# Reading a minibinder interface on dihydrofolate reductase

The starting design is a helical minibinder of 68 residues that rests mainly on its fourth helix against the target, dihydrofolate reductase.

Target sequence: MSQPVTYTGVVAMAPGRGIGYRGVLPWRLPDDLKTFKRITTGHPVLMGRKTYESIGRPLPGRQNIVLTRDPAWTAEGVQVIHSVEELERLELINPEVMVIGGAEIFSLMMPFMSRMWVSKVKGEYPADTFLPPFEDKLGHASLKERFEGFDLYLYE

Starting binder sequence: QPEISETAEEVLEIAERLAREYERAGLADYARELREFVKSEELKEIRKRFPHVSAETILYNYVRFILN

Residues belong to the binder unless marked as the target's. Along helix 4, Asn61 hydrogen-bonds to target Ser54, Arg64 lies against target Leu25 and Leu33, and Phe65 sits among target Phe36, Ile55 and Leu59. On one flank, helix 3 and the following loop cover the target from Glu53 to Arg57. On the other, helix 1 and its loop meet target Arg28, Pro30 and Leu33. Each flank has a salt bridge: Glu42 with target Arg57, and Glu21 with target Arg28.

All structures and changes in binding described here are computed, and none has been confirmed by measurement. Each mutant is built on and compared with the current lead, the best design so far, which at first is the starting design.

## Helix 3 and the loop beside target Glu53

The first mutant changes Phe50 to His and Ile66 to Tyr, and is predicted to bind far more weakly. In the lead, loop residue Phe50 covers target Glu53 and Gly56, while Ile66 on helix 4 meets target Ile55, Arg57 and Pro60. The mutant cannot be placed reliably on the target. A more polar ring at 50 or crowding at 66 could be responsible, and neither edit is kept.

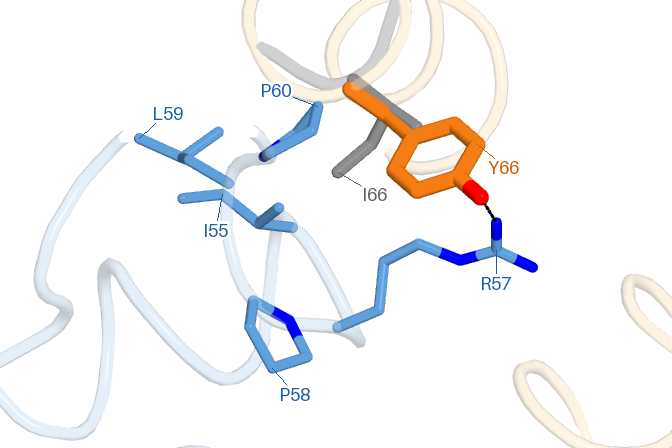
Ile66 to Tyr near target Ile55, Arg57 and Pro60, with the old side chain gray, the new one orange and target residues blue. Only one of the repeated predictions is pictured each time, with dashes for its possible hydrogen bonds; some don't hold up in repeat predictions, and the text doesn't count them.

Changing Val53 to His is expected to hurt greatly. This small loop side chain rests on target Ser54, and its replacement leaves no dependable model of the complex. A larger, polar ring may fit poorly so close to the target, and valine stays.

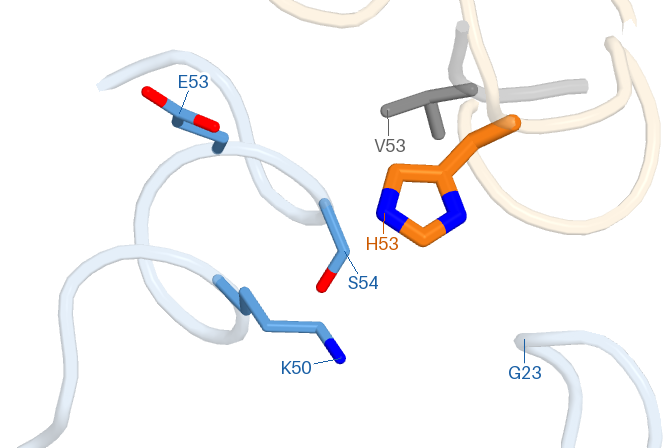
Val53 to His, laid onto the earlier design's pose, near target Gly23, Glu53 and Ser54.

With Ile46 to Leu, predicted binding is much weaker. Ile46 reaches from helix 3 to target Gly56, whereas the leucine mutant has no well-defined placement. The two side chains are equal in size but branch differently, which suggests that shape matters against the exposed backbone of a glycine. Isoleucine is retained.

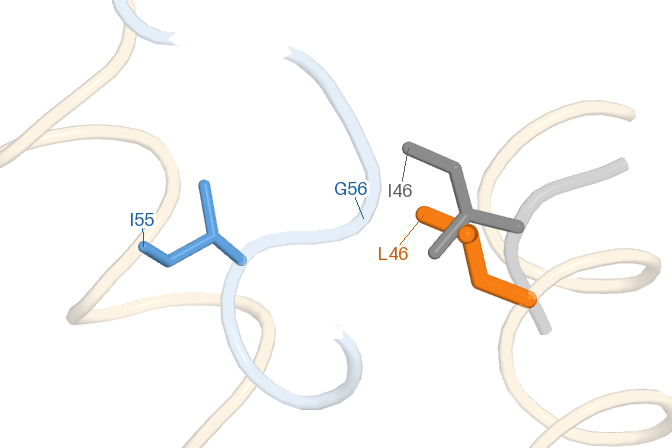
Ile46 to Leu beside target Ile55 and Gly56.

## Helices 4 and 1 along the target loop from Gly23 to Arg28

Thr57 to Val is expected to help. On helix 4, threonine hydrogen-bonds to the backbone of target Gly23 and touches target Ser54. Valine replaces the hydroxyl with a methyl, giving up that bond but fitting against target Gly23, Val24 and Ser54. Nonpolar contact seems worth more here than a bond that must compete with water. This mutant becomes the current lead.

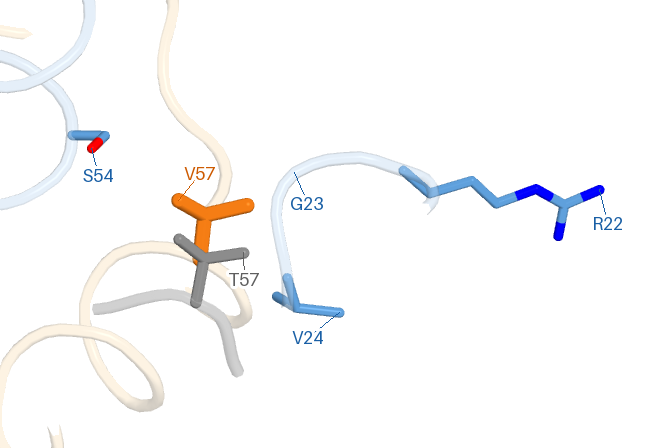
Thr57 to Val among target Gly23, Val24 and Ser54.

The mutant with Leu18 to Met is predicted to bind more weakly and is set aside. Either side chain on helix 1 only grazes target Arg28, so the contacts do not explain the loss.

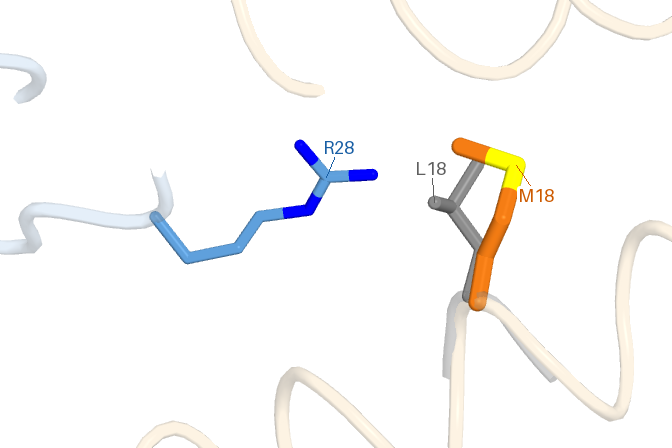
Leu18 to Met near target Arg28.

Tyr60 to Asn is expected to hurt. The tyrosine on helix 4 lies against target Leu25 and Arg28, while asparagine touches target Val24 and hydrogen-bonds to target Arg28. The binder's Arg17 also ends up near that positively charged arginine. The new bond may not repay the lost ring surface and added repulsion, and the lead is unchanged.

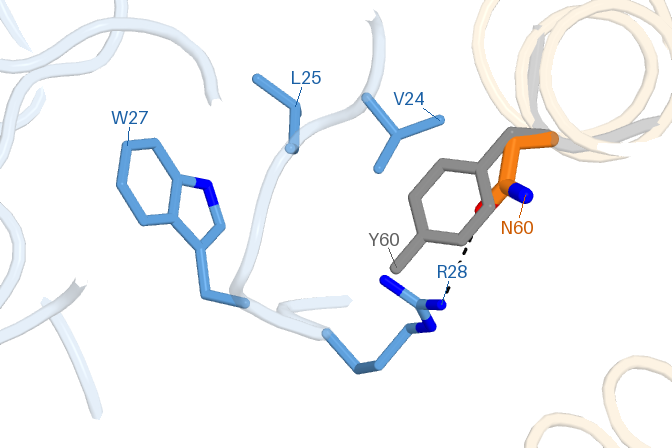
Tyr60 to Asn beside target Val24, Leu25 and Arg28.

Pairing Ile58 to His with Tyr60 to Arg gives a mutant predicted to bind more tightly. Ile58, also on helix 4, hardly reaches target Ser54, but histidine rests on it and hydrogen-bonds to the backbone of target Glu53. Arg60 trades the tyrosine's contacts for target Val24 and sits near the like charge of target Arg28. The histidine's bond is a plausible source of the gain, though neither edit is tested alone. Both enter the current lead.

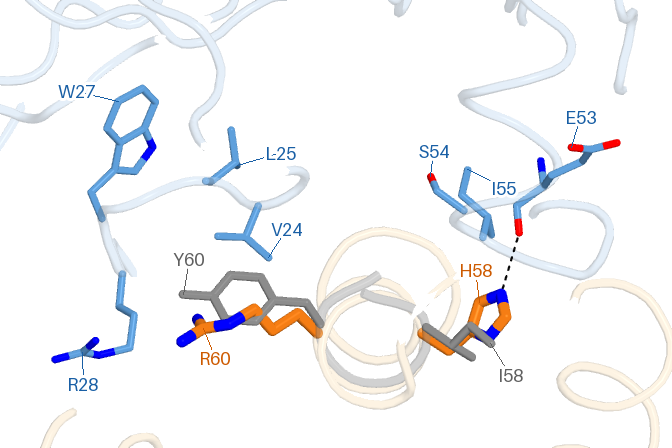
Ile58 to His and Tyr60 to Arg, with target Val24, Arg28, Glu53 and Ser54.

## The flanking loops and the edges of helix 4

Together, Leu27 to Ile and Phe50 to Lys are expected to hurt severely. In the lead, Leu27 touches target Pro30 from one loop, and Phe50 spans target Tyr52, Glu53 and Gly56 from another. The mutant's position on the target is uncertain. Lysine might attract a glutamate, but it lacks a ring's broad face, and the altered branching at 27 could also contribute. Both edits are dropped.

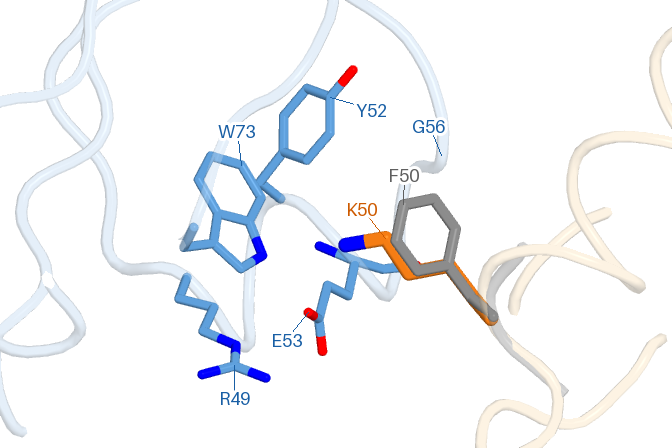
Phe50 to Lys, laid onto the earlier design's pose, near target Tyr52, Glu53 and Gly56.

Val63 to Asn with Leu67 to Phe weakens predicted binding. The original helix 4 residues just brush target Leu33 and Lys37, respectively, and neither replacement holds a lasting contact. Asn61 also loses its close packing against target Ser54 and Ile55, so these peripheral edits may shift how the helix sits. The lead stands.

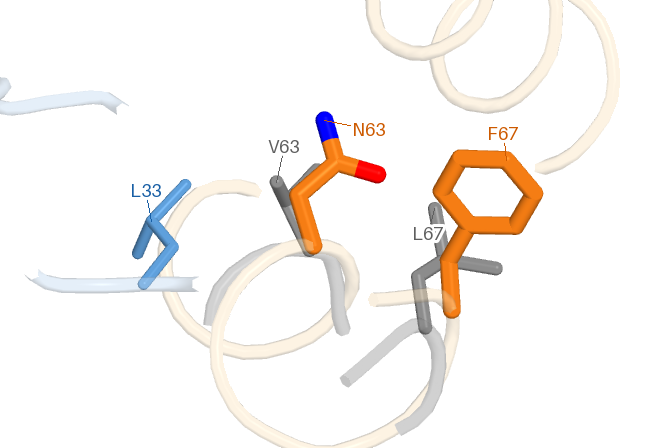
Val63 to Asn and Leu67 to Phe, with target Leu33.

Leu27 to Met is expected to help, and it joins the current lead. Both loop residues lie against target Pro30. Elsewhere, packing is lost between Glu21 and target Arg28, and between Tyr30 and target Leu33. Flexible, unbranched methionine may follow the proline ring more comfortably, but the contacts alone do not account for the gain.

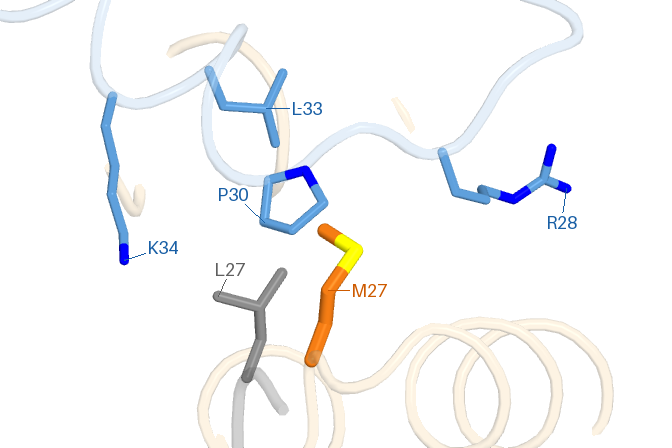
Leu27 to Met near target Arg28, Pro30 and Leu33.

A mutant combining Phe50 to Leu and His58 to Tyr is predicted to bind far more weakly. Leucine keeps target Glu53 but lets go of target Tyr52 and Gly56. Tyrosine touches target Ser54 and Ile55 without making histidine's backbone hydrogen bond. His52 and Val53 lose packing too, although Arg49 gains a bond to the backbone of target Gly56. The pair appears to unsettle the loop and is not carried forward.

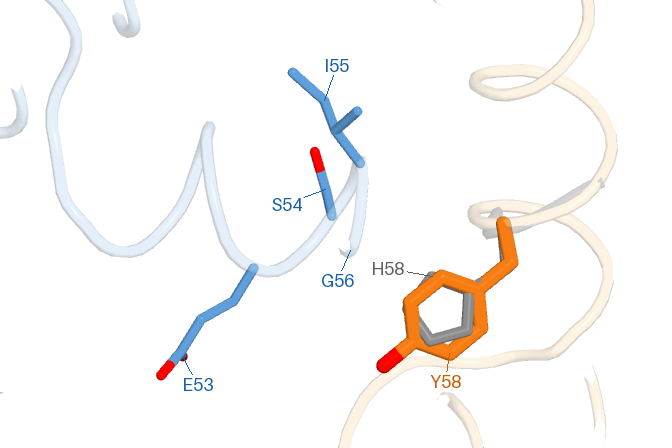
His58 to Tyr beside target Glu53, Ser54 and Ile55.

## The binding face of helix 4 and the helices behind it

Asn61 to Asp with Arg64 to Leu is expected to hurt a great deal. Asn61 bonds to both the backbone and side chain of target Ser54, and Arg64 stretches across target Leu25 and Leu33. No trustworthy complex emerges for the mutant. A charged aspartate side chain cannot donate a hydrogen bond, and leucine has less reach than arginine, so either could be at fault. Neither is kept.

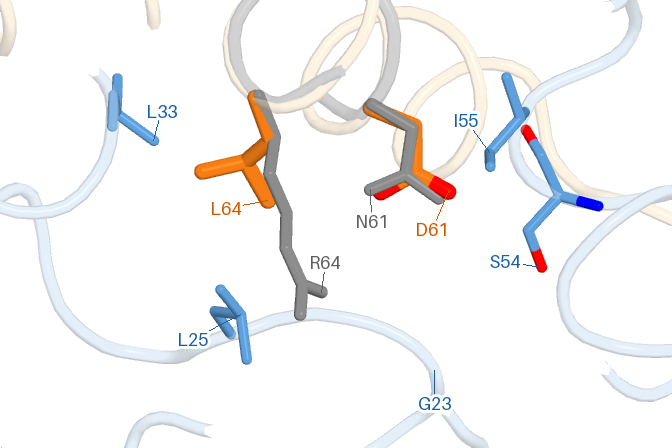
Asn61 to Asp and Arg64 to Leu, with target Leu25, Leu33, Ser54 and Ile55.

With Ala15 to Gly and Val38 to Ala, the binder is predicted to bind more tightly. These positions, in helices 1 and 2, have no persistent contact with the target before or after, so contacts offer no explanation. Smaller residues might let the helices settle differently. Both edits pass into the current lead, their separate effects unknown.

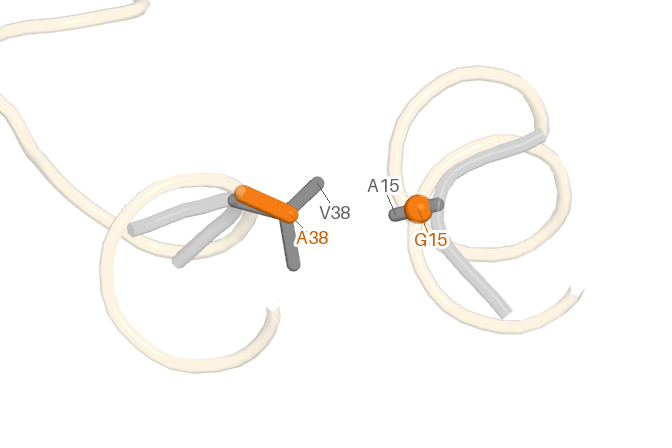
Ala15 to Gly and Val38 to Ala, with no target residue close enough to be drawn.

His58 to Leu plus Phe65 to Tyr is expected to hurt. Leucine still touches target Ser54 but cannot bond to the backbone of target Glu53. Tyrosine stays among target Phe36, Ile55 and Leu59, bringing a hydroxyl into nonpolar surroundings. Val57 also loses target Val24, while Val53 gains target Glu53. The missing bond and the added hydroxyl are both plausible costs, and the lead is unchanged.

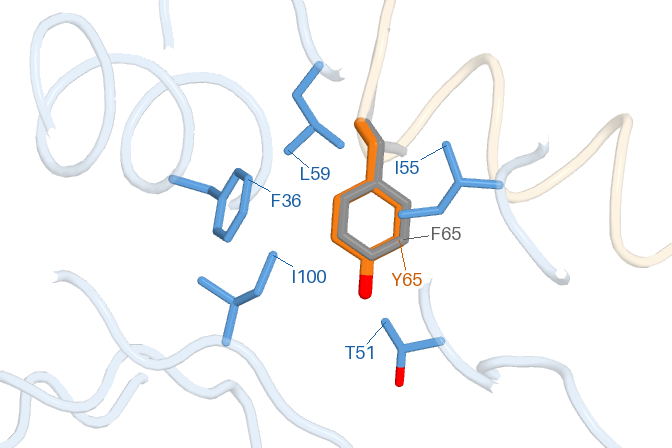
Phe65 to Tyr among target Phe36, Ile55 and Leu59.

Predicted binding falls sharply when Ile66 to Val accompanies Asn68 to Leu. The shorter valine keeps target Arg57 but exchanges target Ile55 for target Pro60. At the chain's end, leucine touches target Leu33 and Lys34 and keeps a main-chain bond to target Lys37, but loses asparagine's bond to the backbone of target Leu33. A new main-chain bond from Phe65 to target Arg62 apparently does not compensate. Both edits are discarded.

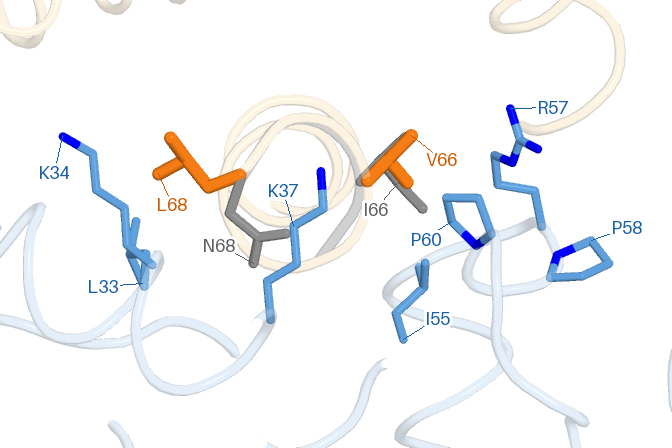
Ile66 to Val and Asn68 to Leu, with target Leu33, Lys37, Ile55, Arg57 and Pro60.

## The surfaces around target Gly56 and Val24

Ile46 to Trp is expected to hurt greatly. Tryptophan touches target Gly56 and Arg57, as isoleucine does in the lead, yet Phe50 loses target Tyr52 and Ile66 loses target Ile55. The bulky ring may prop its neighbors away from the surface. Taken with the leucine mutant, this suggests a site sensitive to exact shape, and Ile46 stays.

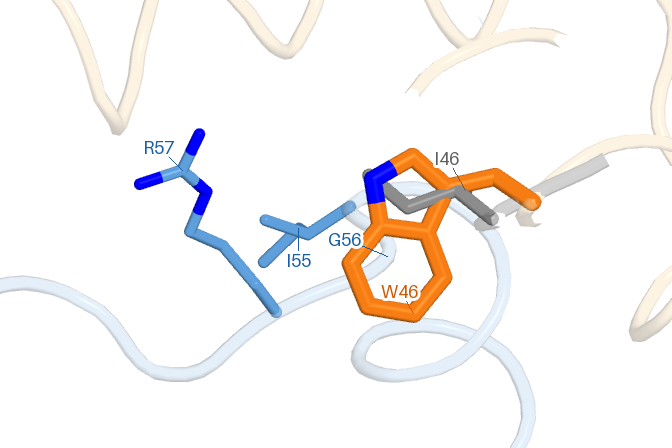
Ile46 to Trp beside target Ile55, Gly56 and Arg57.

Phe50 to Tyr leaves predicted binding about the same. The ring still covers target Glu53 and Gly56, though it no longer touches target Tyr52. Keeping an aromatic face seems to matter more than that particular contact. The current lead retains phenylalanine.

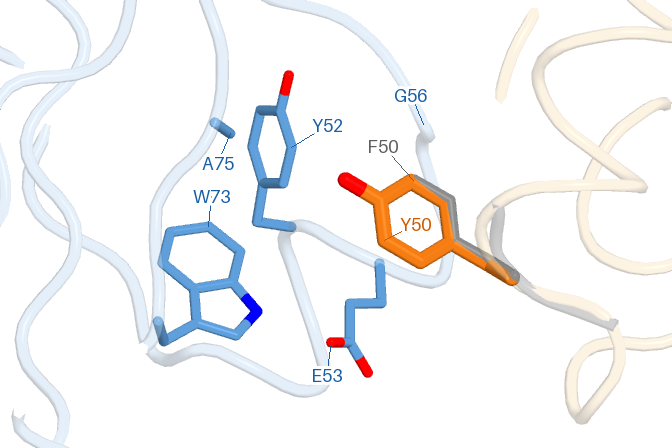
Phe50 to Tyr near target Tyr52, Glu53 and Gly56.

When Phe50 to Tyr comes with Val57 to Leu, the mutant is predicted to bind more weakly. Tyrosine makes the same contacts as it does alone, while leucine keeps target Ser54 but loses target Val24. Ala25 also parts from target Arg28, and Asn68 loses its main-chain bond to target Lys37. Since tyrosine alone is neutral, leucine is the likely cause, perhaps because it fits less neatly than compact valine. The lead stands.

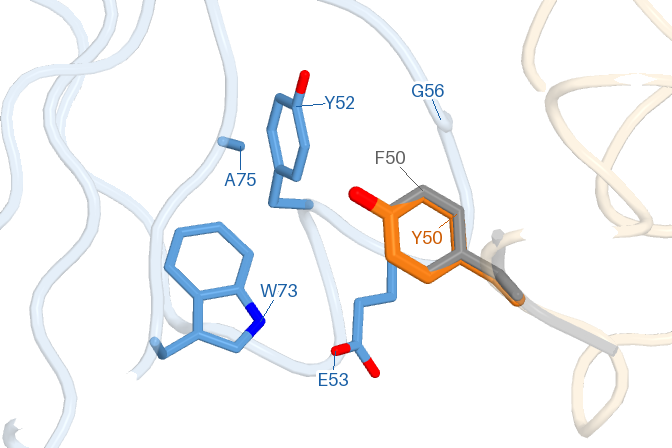
Phe50 to Tyr in the double mutant, with target Tyr52, Glu53 and Gly56.

His58 to Pro with Arg60 to Glu is expected to hurt severely. In the lead, His58 bonds to the backbone of target Glu53 and Arg60 touches target Val24, but the mutant cannot be positioned with confidence. Glutamate would seem to suit nearby target Arg28, whereas proline lacks a backbone NH and may disrupt helix 4. The two effects cannot be separated, and neither edit is kept.

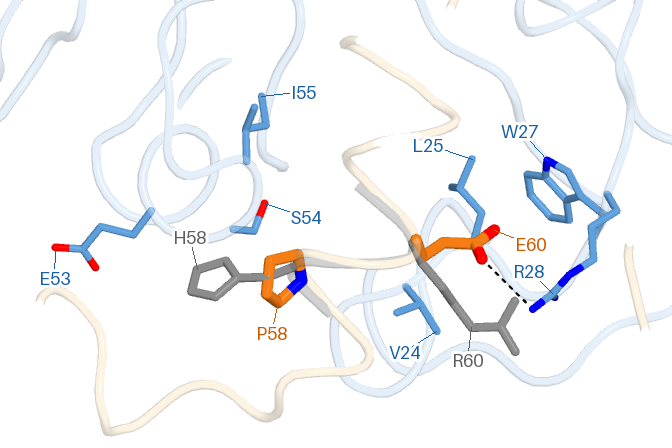
His58 to Pro and Arg60 to Glu, with target Val24, Arg28, Glu53 and Ser54.

## The whole interface

The best design carries Ala15 to Gly, Leu27 to Met, Val38 to Ala, Thr57 to Val, Ile58 to His and Tyr60 to Arg. It is predicted to bind far more tightly than the start, with a confidently modelled interface.

Final binder sequence: QPEISETAEEVLEIGERLAREYERAGMADYARELREFAKSEELKEIRKRFPHVSAEVHLRNYVRFILN

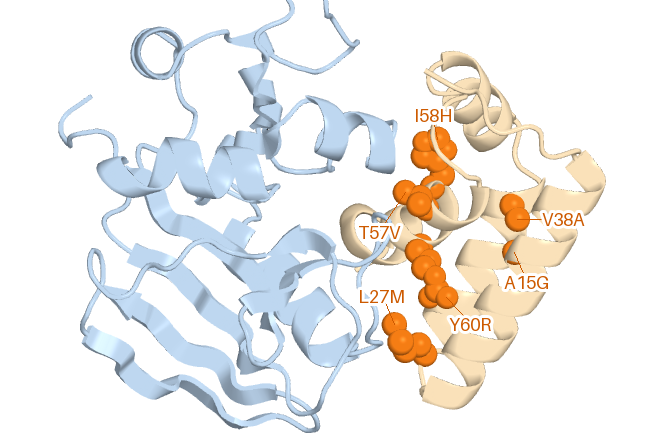
The whole final complex, with the target pale blue, the binder pale orange and side chains that differ from the start as orange spheres.

The predictions favor a central helix that mixes close nonpolar fit with hydrogen bonds to the target's backbone. Compact Val57 meets target Val24, Arg64 spans target Leu25 and Leu33, Phe65 covers target Phe36, Ile55 and Leu59, and Ile66 lies against target Ile55 and Arg57. Polar His58, Asn61 and the terminal Asn68 bond to the target backbone at Glu53, Ser54 and Leu33, respectively. Apart from position 57, support for these choices comes from paired edits.

On the flanks, the predictions favor isoleucine at 46, an aromatic phenylalanine or tyrosine at 50, a small valine at 53 and methionine at 27. The salt bridges from Glu21 and Glu42 remain, though no mutant tests them. Position 60 is less settled: asparagine fares worse than tyrosine, while arginine is accepted alongside His58 despite the nearby positive charge.

The predictions argue against reshaping position 46, adding bulk at 53 or 57, giving up the six-membered ring at 50, removing the side chains that bond to the target's backbone, and probably placing proline in helix 4. Residues with little or no target contact also shift predicted binding in both directions, so the supporting helices deserve attention along with the binding face.